Scientist: The target is the HTH-type transcriptional regulator SinR from Actinomycetes.

Target sequence: MTSLVRALRRERGLTLEELGSRTGLTKSYLSKVEREHSTPSVSVAIRIAQALEVDVSRLFTNDAHESRVVVDRGADEWDDSKFHALSTEMLGKIMTPFLASPSTEFAEHRSSHEGQEFVFVHRGSIELQCEDVSYVLDEGDSAYLDATRTHRIRRTSKTPALVVIIAAT

Starting binder: SSEEEDKKLIKEALEKMLDKLLEKMRKNFFKPDDPKAEKTLKKIKKEFLEKIEEIVKETSDLKKALIKFQKTSSEFTWLLIYGPN

Structure prediction before any mutation:
């Protein structure tokens, strides 16, 4: 937590004095927090996150002294319209990975969001529609897209499809 | 009092995160004039607030609460993409 506070503060171009003013904490105390001499309370952690304009989950991204491997043990069976978020035990992820088994019909809602998206077909086949263009992706195919363009997927194979989707913002 | 105060602070933080999440859902999954958007998002908000209450009853640990929030967020996102309308 504490080393992440320094990095986030510097990214925002803030001095310790400026962060102190925003949080109501002393420069000396914040210096100790950044050097890991002090373990912040819930109140302090939330004040710091607010002052840095980040979700408090960002303060829990990889510590220098912690091994950060999260393993999901998969089930091999999927039904249509199943969508499974991966690595939910890891906070502060830059990438958001999903497994999807889309149905034969496009969802009613189209997706459009900031950032980028990567799609990999592990099993079966899908149609990826991006704006007015359709792409048929077979097993082993992948696509990379600007996620601000409206997009949606559906299964085109007779057997279930399994797709890895990674969104990054 | 410190445990109860921590739960209150955590609840408030999660509620703010929920507000940001709902804004992103509105932007990401609904057209600007979608007639179902307001009703759907109000239902999600009500149900998510109930989950936030459960989270803060179960723990006063900030990291544990954030992990539970992230799991809940993923469930509601799944419902928007593939769930019933």
């Amino acid at each position: 937590m504490t080393s992440l506070v320094r990095a986030l503060r510097r990214e925002r171009g803030l001095t310790l004095e400026e962060l102190g003013s925003r949080t109501g904490l002393t420069k000396s105390y914040l210096s100790k927090v950044e050097r890991e001499h002090s373990t912040p309370s819930v109140s302090v952690a939330i004040r710091i996150a607010q002052a840095l304009e980040v979700d408090v989950s960002r303060l829990f991204t990889n510590d220098a002294h912690e091994s950060r491997v999260v393993v999901d043990r998969g089930a091999d069976e999927w039904d249509d319209s199943k969508f499974h978020a991966l690595s939910t035990e890891m906070l502060g992820k830059i990438m958001t990975p999903f497994l999807a088994s889309p149905s034969t019909e496009f969802a009613e809602h189209r997706s459009s969001h900031e950032g980028q998206e990567f799609v990999f077909v592990h099993r079966g086949s899908i149609e990826l529609q991006c704006e007015d263009v359709s792409y048929v992706l077979d097993e082993g195919d992948s696509a990379y897209l600007d996620a601000t363009r409206t997009h949606r997927i559906r299964r085109t194979s007779k057997t279930p499809a399994l797709v890895v989707i990674i969104a990054a913002t | 009092s410190s445990e109860e105060e921590d739960k209150k602070l955590i609840k408030e933080a999660l509620e703010k995160m929920l507000d940001k999440l709902l804004e992103k859902m509105r932007k990401n999954f609904f057209k600007p004039d979608d007639p179902k958007a307001e009703k759907t998002l109000k239902k999600i908000k009500k149900e998510f607030l109930e989950k936030i209450e459960e989270i803060v009853k179960e723990t006063s640990d900030l990291k544990k609460a954030l992990i539970k929030f992230q799991k809940t967020s993923s469930e509601f996102t799944w419902l928007l993409i593939y769930g019933p309308n």

Colleague: All structures and binding outcomes here are computed predictions, not assay results.

Scientist: Does changing the binder's Trp78 to Lys favour or disfavour complex formation?

Colleague: Neither, by prediction, so the starting design remains the incumbent. In the binder's third helix, Trp78 lies against the target's Ser81, Lys82 and Phe83. Lysine keeps only Phe83, while binder Tyr82 picks up target Lys82, which may compensate.

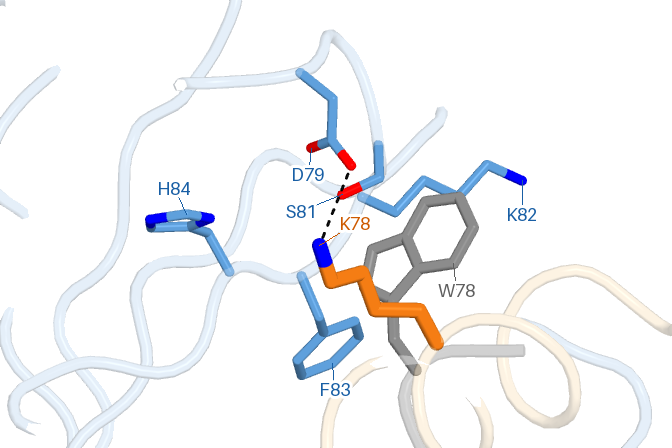
Trp78 to Lys beside target Ser81, Lys82 and Phe83, with the old side chain gray, the new one orange and target residues blue. In every panel, a dashed line is a polar contact in that particular model; a bond that most other predictions lack is treated as absent in the text.

Scientist: With Lys16 to Arg, Ile67 to Val and Leu80 to Met, does the design gain or lose affinity?

Colleague: Predicted affinity is about level, and none is kept. Arg16 in the first helix and Met80 in the third settle against target Gln50 and His109, respectively, which their predecessors only graze. The smaller Val67 retains isoleucine's contacts with target Glu89 and Leu91.

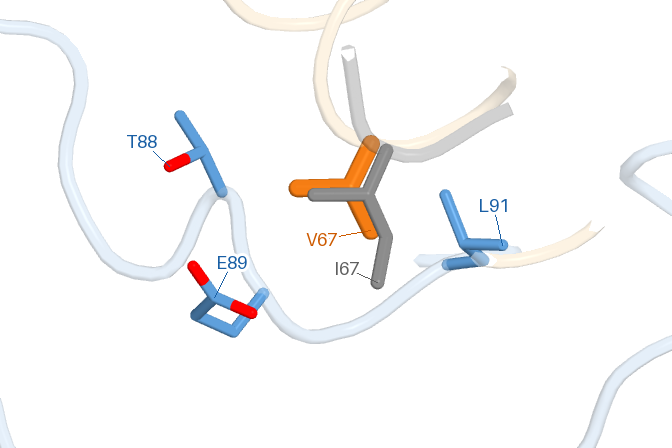
Ile67 to Val near target Thr88, Glu89 and Leu91.

Scientist: Does Lys16 to Leu outperform the incumbent?

Colleague: No, they are predicted to bind alike, so lysine stays. Either side chain merely brushes target Gln50, suggesting that this position contributes little.

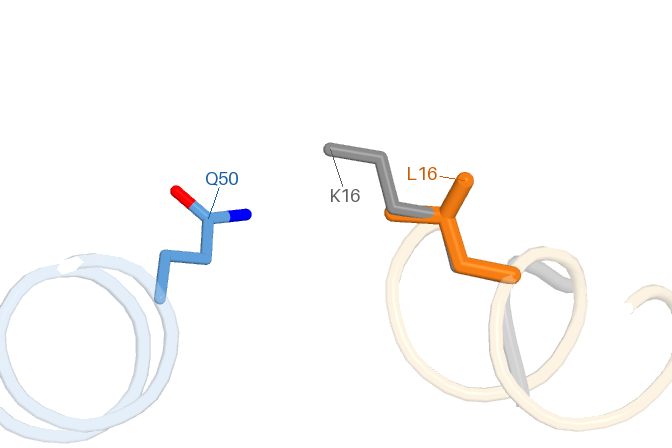
Lys16 to Leu near target Gln50.

Scientist: Do Leu62 to Ile, Ile81 to Met and Tyr82 to Gln give the target a stronger partner?

Colleague: Yes, a stronger one by prediction, and this design becomes the incumbent. All are in the third helix. Ile62 keeps target Val56 and trades Phe60 for Val42. Flexible, nonpolar Met81 reaches target Phe98, whereas isoleucine only skims Ala107. Gln82 gives up tyrosine's packing on target Phe83 and hydrogen bonds to the Ser103 backbone. Elsewhere, binder Gln70 gains a hydrogen bond to target Lys93. No substitution can be credited alone.

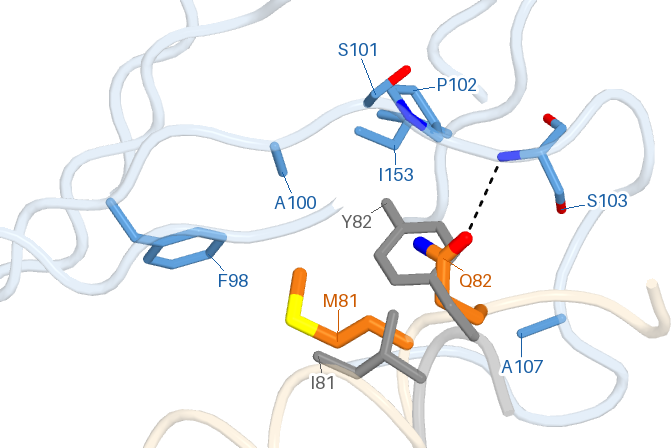
Tyr82 to Gln and Ile81 to Met near target Phe98, Ser103 and Ala107.

Scientist: Is complex formation favoured by Glu75 to Gln, Trp78 to Tyr and Pro84 to Leu?

Colleague: It is disfavoured in the model, so all are dropped. Gln75 loosens glutamate's contact with target Phe83. Tyr78 hydrogen bonds to that residue's backbone but loses tryptophan's contacts with target Phe98 and Pro102. In the binder's terminal loop, Pro84 rests on target Glu105, while leucine finds no stable partner. Any of these losses could matter.

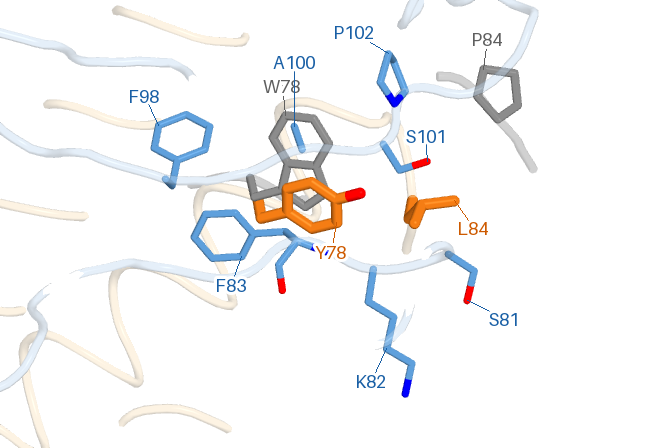
Trp78 to Tyr and Pro84 to Leu, with target Lys82, Phe83, Phe98 and Pro102.

Scientist: What happens to affinity with Lys27 to Gln, Phe30 to Gln and Leu66 to Glu?

Colleague: Predicted affinity falls sharply, and the incumbent stands. This design has no reliable modelled placement, so only the old contacts can guide us. Lys27 hardly reaches the target, but Phe30, in the loop after the first helix, lies on target His109. Leu66, in the third helix, nestles among target Val56, Ser57, Phe60 and Leu91. A charge in that largely hydrophobic patch is plausibly costly, though it is not tested alone.

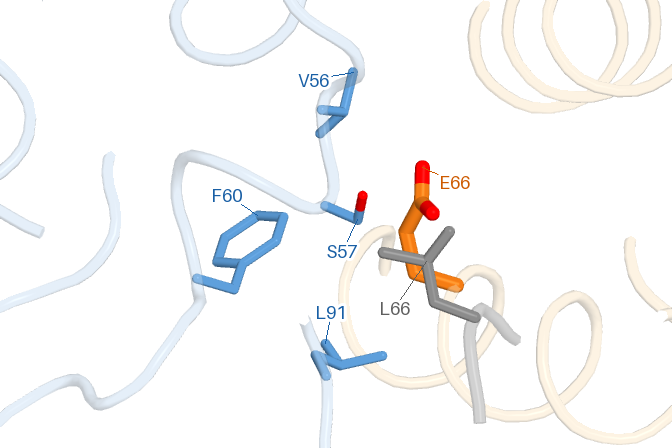
Leu66 to Glu with target Val56, Ser57, Phe60 and Leu91.

Scientist: Does a design with Phe30 to Lys and Gln70 to His outperform the incumbent?

Colleague: No, its predicted binding is far worse, and it is discarded. Position 30 leaves target His109 for Thr150. In the third helix, Gln70 hydrogen bonds to target Lys93 and the backbone of Thr88 and Met90. Histidine loses these bonds, perhaps because its ring cannot match the reach of glutamine's amide. Either substitution could be responsible.

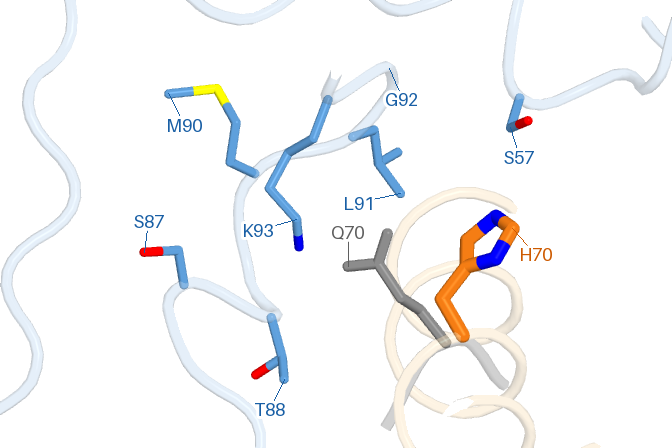
Gln70 to His near target Thr88, Met90 and Lys93.

Scientist: Would Lys27 to Arg with Phe30 to Leu make a stronger partner?

Colleague: A weaker one is predicted, so neither stays. Arg27 loses lysine's faint contact with target Ser112 and Glu114. Leu30 only grazes target His109, where phenylalanine packs, and binder Asn28 loses its backbone hydrogen bond to target Ser112. An aromatic ring may hold this loop in place better.

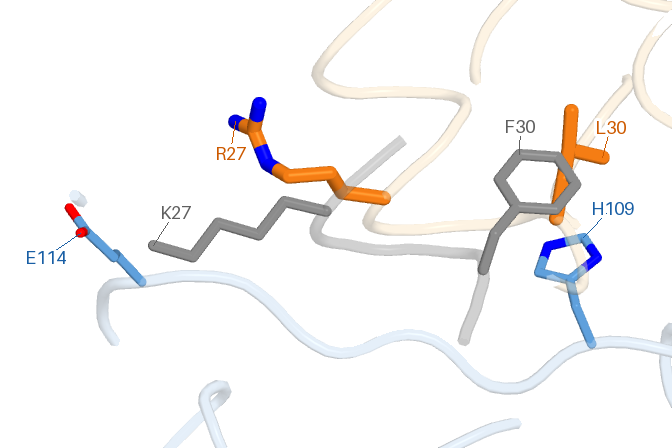
Lys27 to Arg and Phe30 to Leu near target His109 and Glu114.

Scientist: Do Trp78 to Leu and Met81 to Leu favour or disfavour the complex?

Colleague: Neither, according to the prediction, and the incumbent holds. Leu78 keeps target Phe83 and Phe98, exchanging Ala100 and Pro102 for His84 and Ala85. Leu81 keeps Phe98 and adds Phe83. The target's aromatic rings still have nonpolar partners, which may explain the tie.

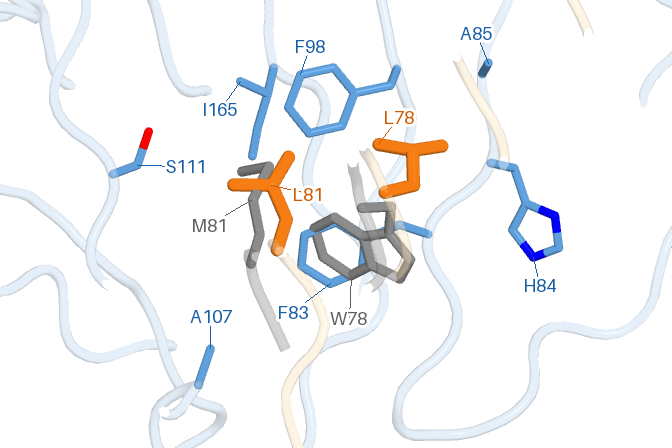
Trp78 to Leu and Met81 to Leu near target Phe83, His84, Ala85 and Phe98.

Scientist: Does Pro84 to Arg gain or lose affinity?

Colleague: It loses predicted affinity, so proline stays. Despite its positive charge, arginine fails to keep proline's contact with target Glu105. The salt bridge from binder Lys36 to target Glu108 also disappears. Since leucine likewise finds no partner here, proline's rigidity may help position the binder's tail.

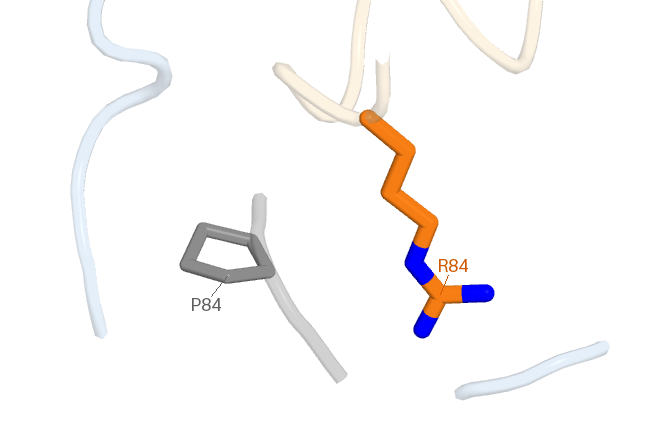
Pro84 to Arg, with the old binder laid onto the new pose and no target residue close enough to draw.

Scientist: Do Asn28 to Ser and Phe30 to Ala outperform the incumbent?

Colleague: No, the design underperforms in the prediction and is set aside. Asn28, near the first helix's end, packs against target Ser112 and His113 and forms a backbone hydrogen bond to Ser112. Serine and alanine only skim the target loop from His109 to Ser112. Smaller side chains probably support this contact poorly, though their effects cannot be separated.

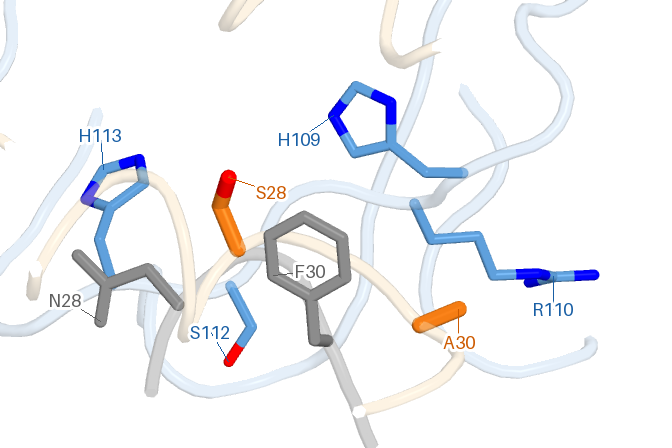
Asn28 to Ser and Phe30 to Ala near target His109, Ser112 and His113.

Scientist: Does Ser74 to Asp give the target a stronger partner?

Colleague: Yes, it is predicted to, and this is the new incumbent. In the third helix, serine touches target Phe83, whereas aspartate forms a salt bridge with target Lys93 and packs against Thr96. The substitution comes alone, and pairing opposite charges is the likely reason it helps. Binder Asn28 also shifts its backbone hydrogen bond from target Ser112 to Glu114.

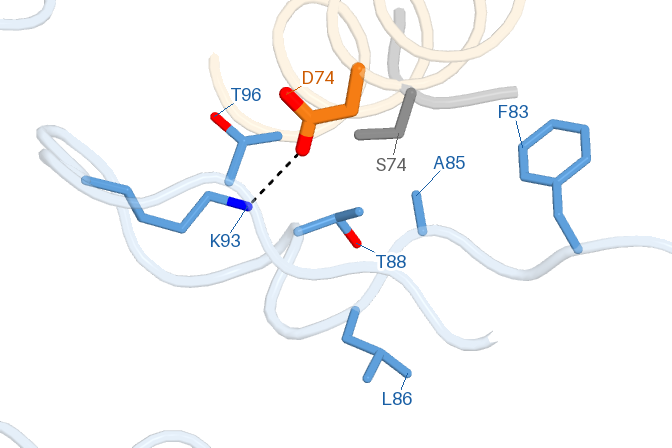
Ser74 to Asp near target Phe83, Lys93 and Thr96.

Scientist: Is complex formation favoured by Trp78 to Phe?

Colleague: It is computed to be disfavoured, so tryptophan remains. Phenylalanine keeps target Phe83, Phe98 and Ala100 but no longer reaches Ile165. The smaller ring may leave this hydrophobic surface less well covered, although size alone cannot be the rule, given leucine's earlier tie.

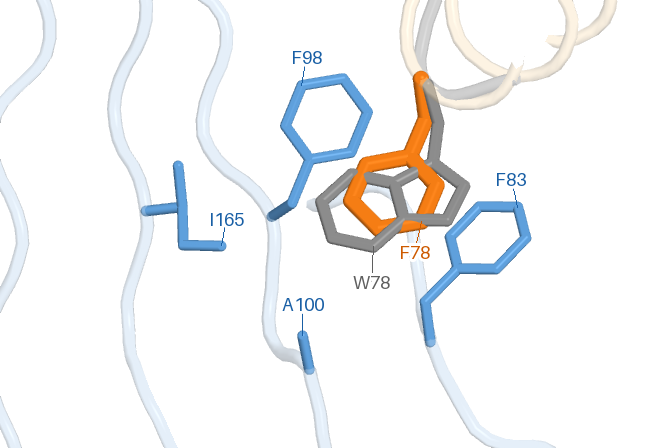
Trp78 to Phe among target Phe83, Phe98, Ala100 and Ile165.

Scientist: Is affinity gained or lost with Glu23 to Asp and Ile62 to Leu?

Colleague: Neither, in the model, and the incumbent is unchanged. Position 23, in the first helix, has no lasting target contact either way. Leu62 keeps target Val56 and Phe60 while losing Val42, so either branched hydrophobic residue seems adequate.

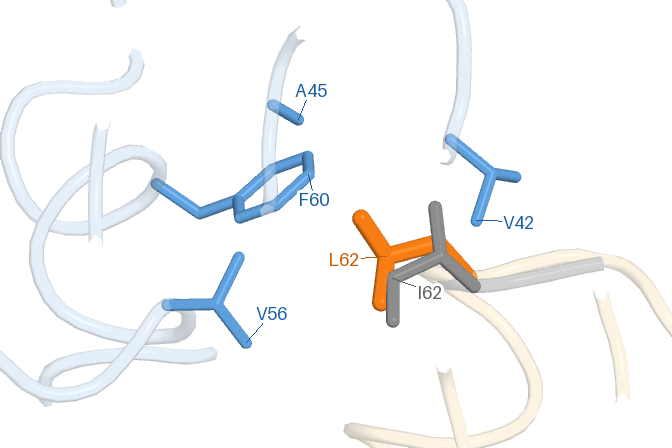
Ile62 to Leu near target Val42, Val56 and Phe60.

Scientist: Does the design with Leu9 to Thr and Gln70 to Asp outperform the incumbent?

Colleague: No, it is expected to bind less well and is dropped. In the first helix, position 9 moves from target Ser43 to Val42. Aspartate at 70 loses glutamine's hydrogen bonds to the target's Thr88 and Met90 backbone. It is shorter and cannot donate such bonds, a plausible cause, although Thr9 may contribute.

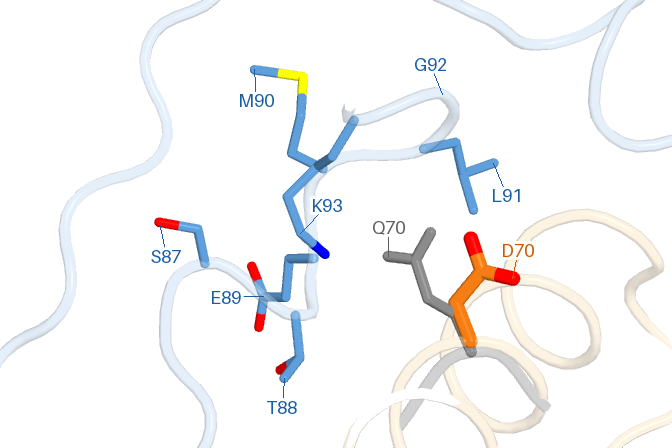
Gln70 to Asp near target Thr88, Met90 and Leu91.

Scientist: Do Trp78 to Tyr and Gln82 to Tyr make a stronger partner?

Colleague: Yes, a stronger one is predicted, and it becomes the incumbent. Tyr78 keeps target Phe83, Phe98 and Ala100 but gives up Ile165. Where Gln82 only brushes target Ala107 and His109, tyrosine hydrogen bonds to Glu117 and packs against His151, Arg152, Ile153 and Ile165. A ring bearing a hydroxyl suits that mixed polar and nonpolar site, and may cover what position 78 vacates. The starting design's Tyr82 lies on target Phe83 instead, so context seems to matter. Neither substitution is isolated here.

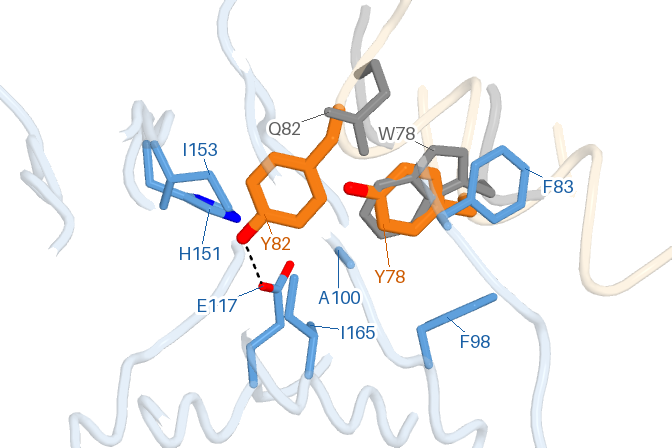
Trp78 to Tyr and Gln82 to Tyr near target Phe83, Phe98, Glu117, His151 and Ile165.

Scientist: Do Phe29 to Leu, Ser60 to Asp and Met81 to Leu favour complex formation?

Colleague: They strongly disfavour it in the prediction, and none is kept. Leu29 retains phenylalanine's contact with target His113, and loop position 60 only grazes target Val42 either way. Leu81 touches target Ser111 and His113 but loses methionine's contacts with Phe98, Glu117 and Ala167 and its backbone hydrogen bond to Ser111. Leucine is tolerated there earlier, so the altered surroundings may now call for methionine's reach, or the other substitutions may be responsible.

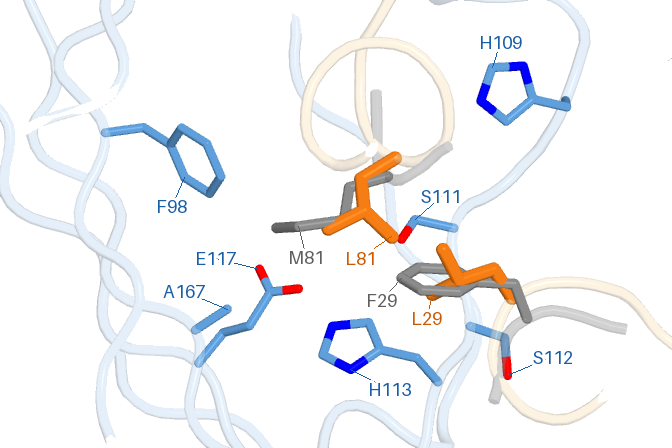
Met81 to Leu and Phe29 to Leu near target Phe98, Ser111, His113 and Glu117.

Scientist: Which design is best overall?

Colleague: The incumbent, which is predicted to bind far better than the start. It carries Leu62 to Ile, Ser74 to Asp, Trp78 to Tyr and Ile81 to Met, with position 82 back at tyrosine.

Final binder: SSEEEDKKLIKEALEKMLDKLLEKMRKNFFKPDDPKAEKTLKKIKKEFLEKIEEIVKETSDIKKALIKFQKTSDEFTYLLMYGPN

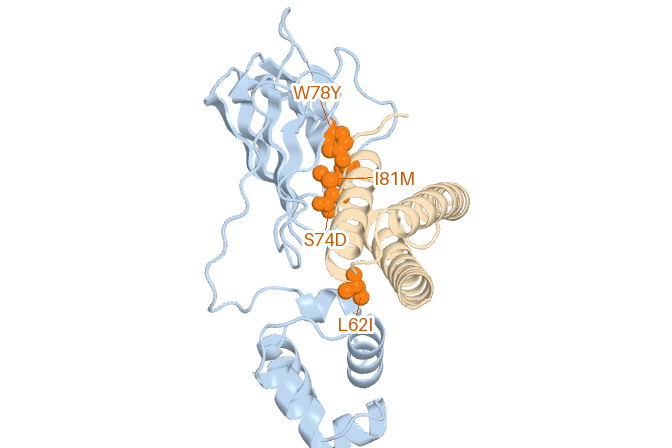
The final complex, with the target pale blue, the binder pale orange and side chains that differ from the start as orange spheres.

Scientist: What does this target want from a binder?

Colleague: The predictions favour an interface carried mainly by the binder's third helix. It needs hydrophobic residues at 62 and 66 for target Val56, Phe60 and Leu91, glutamine at 70 for the Thr88 and Met90 backbone, and aspartate at 74 for Lys93. Further along, they favour Tyr78 and Met81 against target Phe98, combined with Tyr82 reaching Glu117 and Ile165. The first helix adds packing on target Val42 and Ile46, a salt bridge from Lys20 to target Asp55, and Asn28 and Phe29 against the target's His113 loop.

They argue against arginine at 84 and phenylalanine at 78, each tested alone. On the less certain evidence of combined substitutions, avoid a charge at 66 and the replacement of Gln70, Phe30 or, in the final setting, Met81.